# An antibody Fv against a SnoaL-like protein

The starting design is an antibody Fv whose heavy and light chains sit side by side on a SnoaL-like domain-containing protein from Bacteroidota. The target sequence may be just one domain of that protein. Every structure and binding effect described here is computed, and none is measured.

Target sequence: MITMKKGLTNILLMMAVQNIYSQNENLKFKKTINMKNTSILVNANEHVRKGEYEAYLSYLTEDTKWVFVGERTLLGKEAVRQYIKDFYLSPPVFDMEKAIEEGDFVTATGNIALKNVNGEYDHYSYCDIWRFDNGKLAELKAFVIEKK

Starting design: VH: EVQLQESGPSLVKPSQTLSLTCSVTGDTNEDSMESWIRKFPGNKLEYMGYITYSGRTNYHPSLKSRISITRDTSKNQYYLQLNSVTTEDTATYYCARLDEMYWGQGTSVTVSS VL: DIVLTQSPATLSVTPGDSVSLSCRASQSISSDVHWYQQKSHESPRLLIKYARERLSGIPSRFSGSGSGTDFTLSINSVETEDFGMYFCQQYETLYLTFGGGTKLEIK

Numbering runs sequentially along each chain. Binder residues are labelled heavy or light, and all others belong to the target.

The heavy chain covers two patches. Its CDR-H2 meets an acidic loop, where heavy Thr52 and Ser54 hydrogen-bond to Glu62, heavy Tyr50 hydrogen-bonds to Asp63, and heavy Arg56 forms salt bridges with Asp63 and nearby Asp133. CDR-H1 and CDR-H3 face a helix carrying Lys77, Glu78 and Arg81. The light chain lies along the strand from Glu71 to Leu75, with light Asp32, Tyr50 and Tyr91 hydrogen-bonding to its backbone.

Each candidate is made from the working design, the best so far, and compared with it.

## The acidic loop and its neighboring strand

Were the binder to take on heavy Y50F and light E53T, the predicted result would be a loss of binding. Heavy Phe50 still rests against Asp63 but lacks the hydroxyl that hydrogen-bonded to it. Light Thr53, short and neutral, gives up the salt bridge to Arg72. Either loss could be responsible, and the starting design stays.

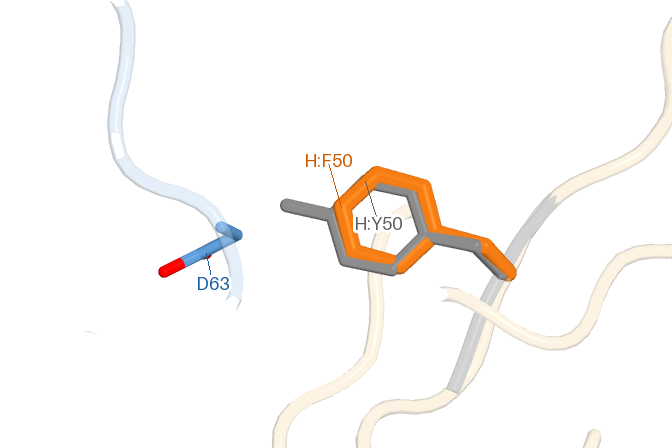
Heavy Y50F beside target Asp63, with the old side chain gray, the new one orange and target residues blue, as in all the close-ups. Here and below, any dashes link polar atoms that lie close in one sampled model; only those that persist from model to model count as bonds in the text.

The candidate with heavy E30K and light Y91I is a predicted improvement on the working design. Light Ile91 stays against Leu75, a natural partner for an aliphatic side chain, but loses the tyrosine's backbone hydrogen bond there and its packing on Thr73. Heavy position 30 only grazes Glu62 before and after, though a positive charge may suit that acidic neighborhood better. The contacts alone do not explain the gain. Both mutations are carried forward.

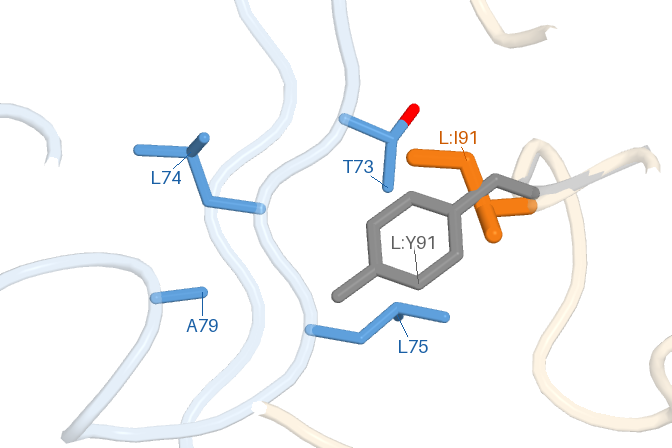
Light Y91I with target Thr73, Leu74, Leu75 and Ala79.

## CDR-H3 and the start of the helix

With heavy M33L, heavy D99T and light S31R, the modelled complex seems about as tightly bound as before. Heavy Leu33 keeps the methionine's contact with Asp63 and adds Leu75. Light Arg31 retains a backbone hydrogen bond with Glu71 and adds a salt bridge to it. Heavy Thr99 settles against Ala79, giving up the aspartate's packing on Gly76 and Glu78 and its hydrogen bond to the Glu78 backbone. Gains and losses may cancel, and the working design is unchanged.

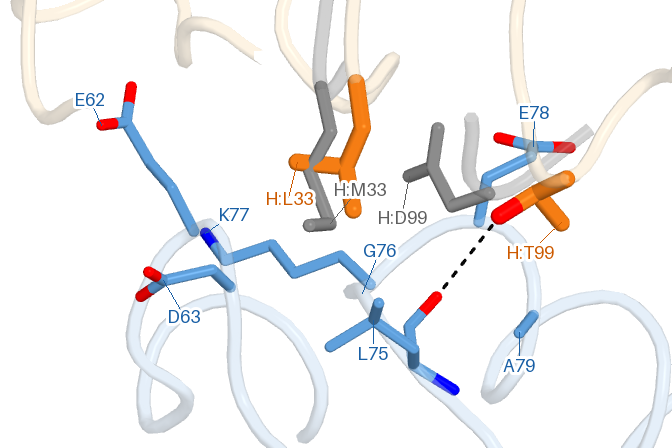
Heavy D99T and M33L with target Glu62, Asp63 and the stretch from Leu75 to Ala79.

Combining heavy D99T and M101E with light S31R and E92S is predicted to improve binding. Light Arg31 again pairs with Glu71, although it also lies near the positive Arg72. Heavy Thr99 takes an acid away from Glu78 and only brushes Leu75 and Ala79. Heavy position 101 has no steady contact as either residue, and light position 92 remains marginal near Lys65 and Thr73. The contacts do not show why this combination outdoes the previous one. All four mutations join the working design.

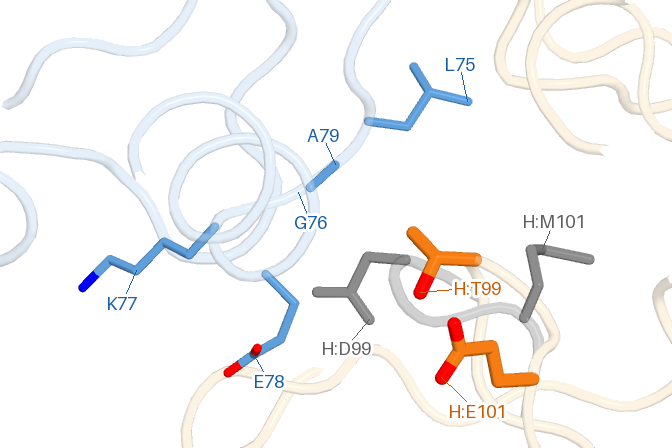
Heavy D99T and M101E with target Leu75, Gly76, Lys77, Glu78 and Ala79.

## The strand at Arg72 and the heavy chain's contacts

Heavy S32D with light D32S and Y50F gives a large predicted regression. Light Tyr50 lies across Arg72, Thr73 and Leu74 and hydrogen-bonds to the Thr73 backbone, whereas phenylalanine keeps only the packing on Arg72 and Leu74. Light Ser32 holds its own bond to that backbone but loses the aspartate's side-chain bond to Thr73 and its packing on Arg72 and Thr73. Heavy Asp32, meanwhile, sets an acid against Glu78. Any of these could hurt, and none is kept.

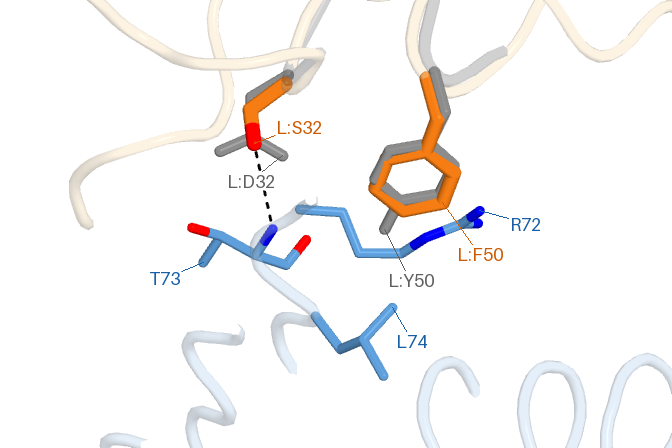
Light Y50F and D32S with target Arg72, Thr73 and Leu74.

With heavy D31I and Y53V, the complex seems far more loosely bound in the prediction. Heavy Asp31 forms salt bridges with both Lys77 and Arg81, while isoleucine merely leans on Lys77. Those bridges probably outweigh the aspartate's closeness to the acidic Glu54 and Glu78. Heavy Val53 gains a backbone hydrogen bond to Glu62, which the tyrosine hardly reaches, but its own effect cannot be separated out. The pair is set aside.

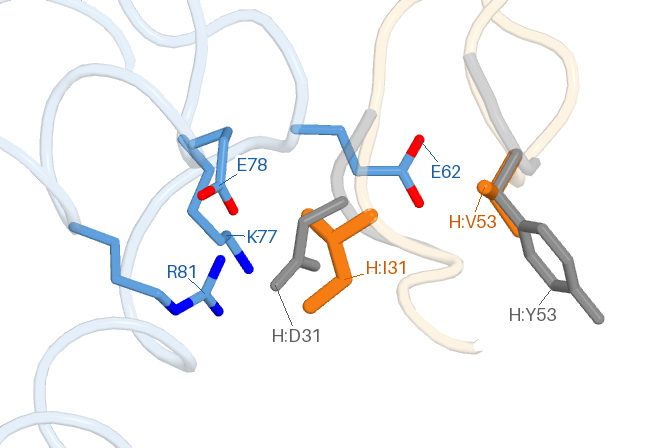
Heavy D31I and Y53V with target Glu62, Lys77, Glu78 and Arg81.

Were the binder to carry heavy S54T and light Y50D, the expected result would be a large loss of binding. Light Asp50 forms a salt bridge with Arg72, at the price of the ring's packing along the strand and its hydrogen bond to Thr73. Heavy Thr54 packs against Glu62 and keeps one hydrogen bond to it, but loses the backbone one. A new charge pair apparently cannot cover these losses, and the working design stands.

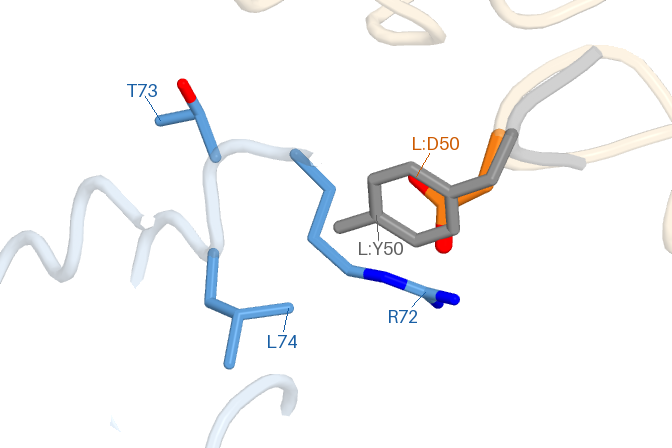
Light Y50D with target Arg72, Thr73 and Leu74.

The candidate bearing heavy Y53P and light Y50L is computed to fall far behind the working design. Light Leu50 touches only Arg72 and has no polar group to offer the Thr73 backbone, suggesting that hydrophobic bulk alone is not enough here. Heavy Pro53 rests on Glu62 but also constrains the CDR-H2 backbone, and heavy Asp31 loses its salt bridge to Lys77. Neither mutation is retained.

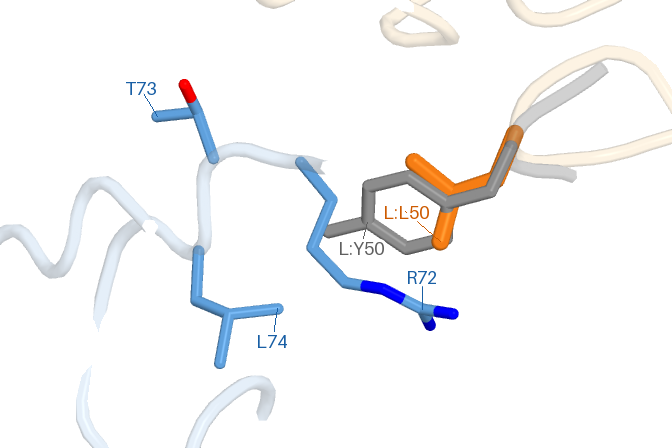
Light Y50L with target Arg72, Thr73 and Leu74.

With heavy N29S, S32G and Y50F plus light E53V, the modelled complex seems more loosely bound. Heavy Ser29 loses the asparagine's hydrogen bond to Glu78, and heavy Gly32 drops a faint contact with the same residue. As in the first candidate, the hydrogen bond from heavy Tyr50 to Asp63 and the salt bridge from light Glu53 to Arg72 disappear together. The repeat suggests that at least one of them matters. The working design stays.

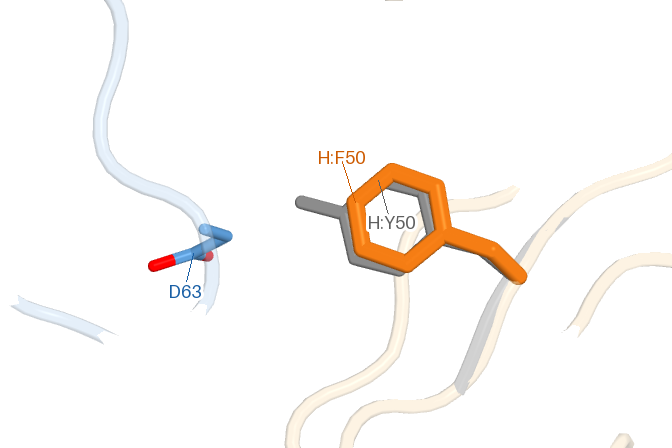
Heavy Y50F beside target Asp63.

Introducing heavy Y53F and light Y50I would bring a large predicted loss of binding. Light Ile50 only skims Arg72 and Thr73, the binder shifts on the target, and light Arg31 loses its backbone hydrogen bond with Glu71. Heavy position 53 is marginal at Glu62 with either ring, so the missing light tyrosine is the likelier cause. Both mutations are dropped.

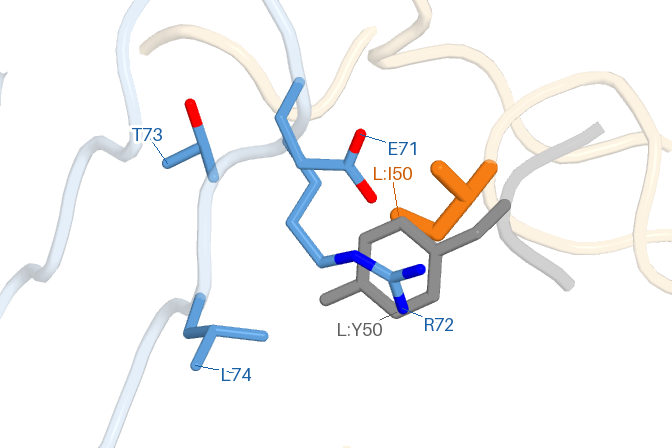
Light Y50I with target Glu71, Arg72, Thr73 and Leu74.

Heavy M33Q together with light Y50D and T93D is a steep predicted regression. No reliable binding arrangement emerges, so only the old contacts can guide us. The mutations replace the methionine resting on Asp63 with a polar amide, remove the ring from the strand, and put a charge at a position that grazes the hydrophobic Leu75. None is carried forward.

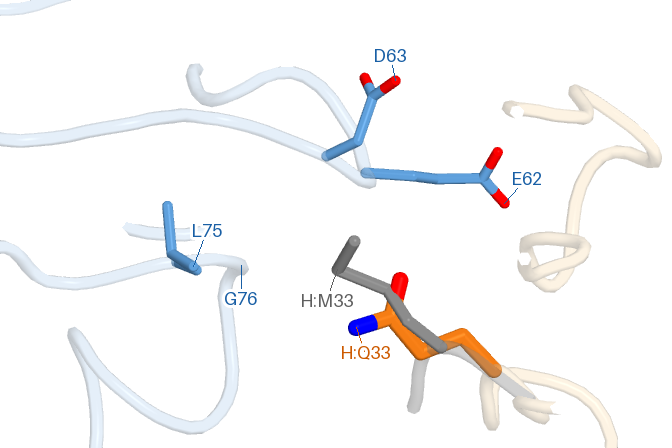
Heavy M33Q, with the candidate laid onto the working design's pose, near target Glu62, Asp63, Leu75 and Gly76.

With light S30A, D32E, Y50E and E53N, the complex is predicted to be far more loosely bound. Again the binder cannot be placed with confidence. The four original residues cover the target from Gly70 to Leu74, supplying three hydrogen bonds to Thr73 and a salt bridge to Arg72. Glutamates might seem to complement that arginine, but they probably cannot reproduce the fit of a short aspartate and a flat ring. The working design is unchanged.

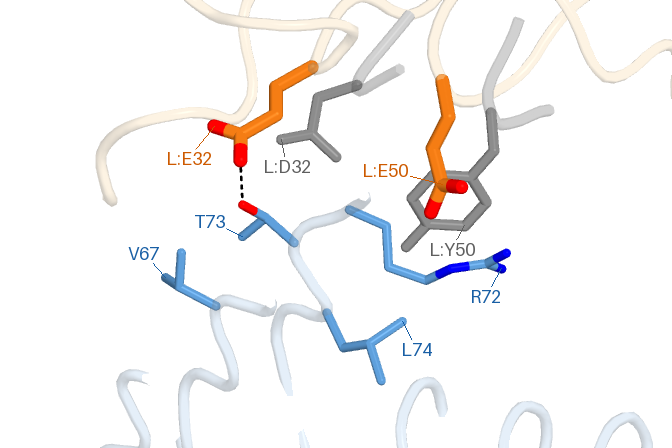
Light Y50E and D32E with target Val67, Arg72, Thr73 and Leu74.

## Between Asp63 and Leu75

Were the binder to take on heavy M33L, heavy E100G and light Y95P, the predicted result would be an improvement in binding. Heavy Leu33 reaches Leu75 and Gly76 as well as Asp63, where methionine touches only Asp63. Neither heavy position 100 nor light position 95 has steady contacts before or after, but glycine and proline can reshape loops, and one acid leaves CDR-H3. Heavy Thr99 now rests on Glu78, and heavy Glu101 hydrogen-bonds to Gln82. Since M33L also appears in an earlier candidate that makes no headway, it cannot be credited alone. All three enter the working design.

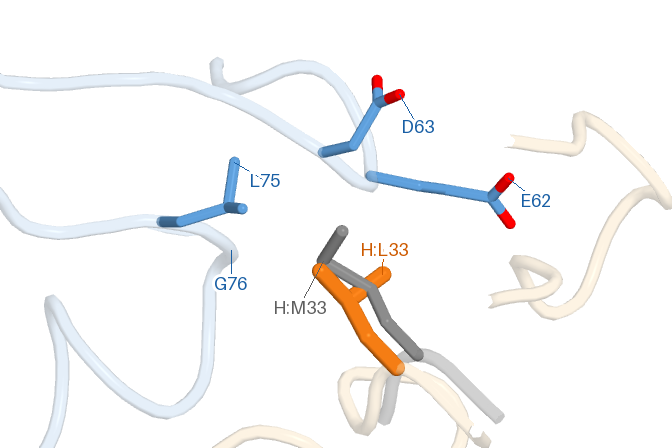
Heavy M33L with target Glu62, Asp63, Leu75 and Gly76.

The candidate with heavy L33F and Y50F and light R31I and I91P ranks far below the working design in predicted binding. It yields no trustworthy placement. A phenyl ring may crowd the space that heavy Leu33 fills, and heavy Phe50 cannot hydrogen-bond to Asp63. Light Ile31 cannot form the salt bridge to Glu71, while proline could distort CDR-L3 at a position just touching Thr73. The set is discarded.

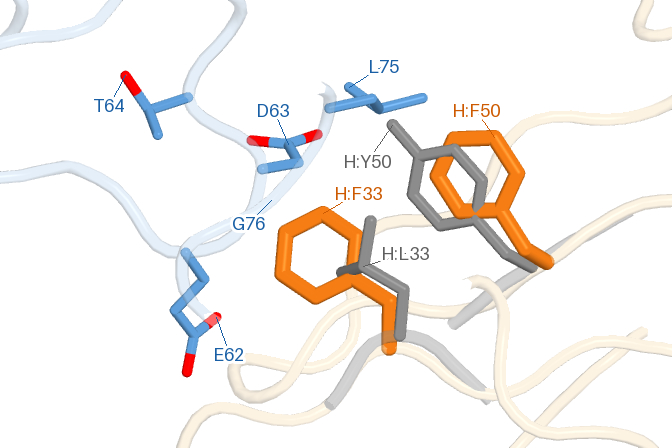
Heavy L33F and Y50F, with the candidate laid onto the working design's pose, near target Glu62, Asp63, Thr64, Leu75 and Gly76.

With heavy L33R, heavy Y53V and light S92I, the modelled complex seems much more loosely bound. Its geometry is too uncertain to give new contacts. Arginine could in principle pair with Asp63, but a long, charged side chain may fit poorly against Leu75 and Gly76. The other two positions have only slight contacts beforehand, though they may still support their loops. The working design stands.

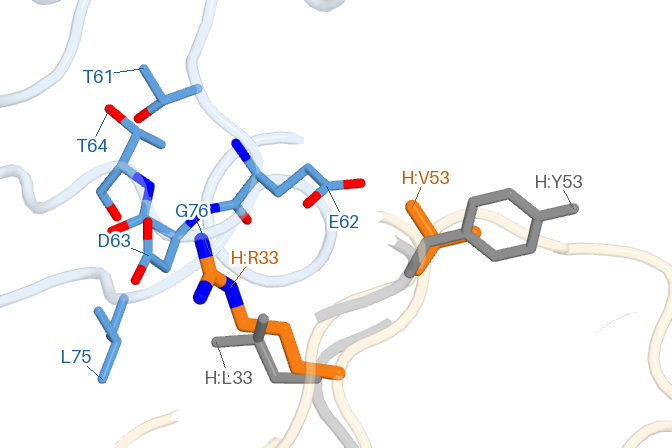
Heavy L33R and Y53V, with the candidate laid onto the working design's pose, near target Thr61 to Thr64, Leu75 and Gly76.

## Glu62 and the helix face

Adopting heavy S54R, heavy T99F and light E53P is expected to weaken binding. Heavy Arg54 keeps the backbone hydrogen bond to Glu62 and trades the serine's other hydrogen bond for packing and a salt bridge. Heavy Phe99 rests on Leu75 instead of Glu78, while heavy Leu98 makes the opposite switch. Light Pro53 gives up the salt bridge to Arg72, and light Lys49 loses its bridge to Asp86. Those two losses may outweigh anything gained at Glu62, and the mutations are not kept.

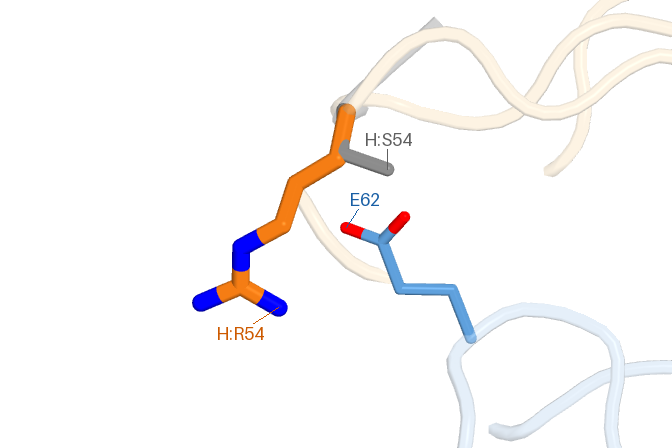
Heavy S54R beside target Glu62.

Heavy T99Y with heavy E101L shows essentially no predicted change from the working design. Heavy Tyr99 lies against Ala79 and Gln82 rather than Glu78, while heavy Leu101 loses the hydrogen bond to Gln82 and finds no other partner. New packing may offset the lost bond, or this edge may simply be tolerant. The working design is retained.

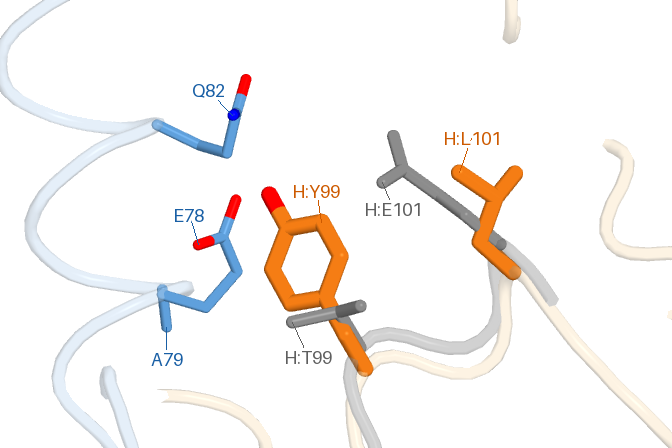
Heavy T99Y and E101L with target Glu78, Ala79 and Gln82.

## What this target wants

The best design overall carries heavy E30K, M33L, D99T, E100G and M101E with light S31R, Y91I, E92S and Y95P. It is predicted to bind far better than the start, with a confidently modelled interface.

Final design: VH: EVQLQESGPSLVKPSQTLSLTCSVTGDTNKDSLESWIRKFPGNKLEYMGYITYSGRTNYHPSLKSRISITRDTSKNQYYLQLNSVTTEDTATYYCARLTGEYWGQGTSVTVSS VL: DIVLTQSPATLSVTPGDSVSLSCRASQSISRDVHWYQQKSHESPRLLIKYARERLSGIPSRFSGSGSGTDFTLSINSVETEDFGMYFCQQISTLPLTFGGGTKLEIK

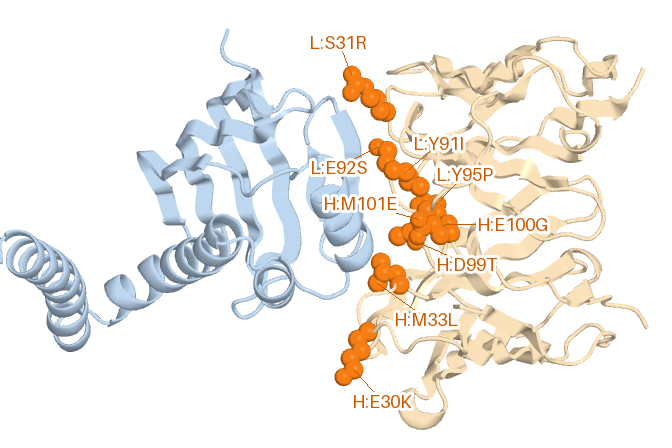
The whole final complex, with the target pale blue, the binder pale orange and side chains that differ from the start as orange spheres.

Every candidate changes several residues, so preferences at single positions are inferences. The predictions most consistently favor tyrosine at light position 50, where a ring covers Arg72 and Leu74 and a hydroxyl can reach the Thr73 backbone. Every candidate replacing it, whether with phenylalanine, an aliphatic residue or an acid, fares far worse. Around it, they favor light Asp32 for hydrogen bonds to Thr73, light Glu53 opposite Arg72, and light Arg31 opposite Glu71.

On the heavy chain, the favored designs keep hydrogen-bond donors at positions 50, 52 and 54 for Glu62 and Asp63, backed by the untested heavy Arg56. They keep an acid at heavy position 31 facing Lys77 and Arg81. Heavy position 33 suits a medium-sized hydrophobic residue, with leucine spanning Asp63, Leu75 and Gly76. Heavy positions 99 and 101 appear more permissive.

The predictions argue against giving up these hydrogen bonds and salt bridges, and against aromatic, polar or charged residues at heavy position 33. Heavy Tyr53 also deserves caution, since its replacements occur only in poorly faring candidates. Above all, they discourage trading light Tyr50's broad fit along the strand for a single charge pair.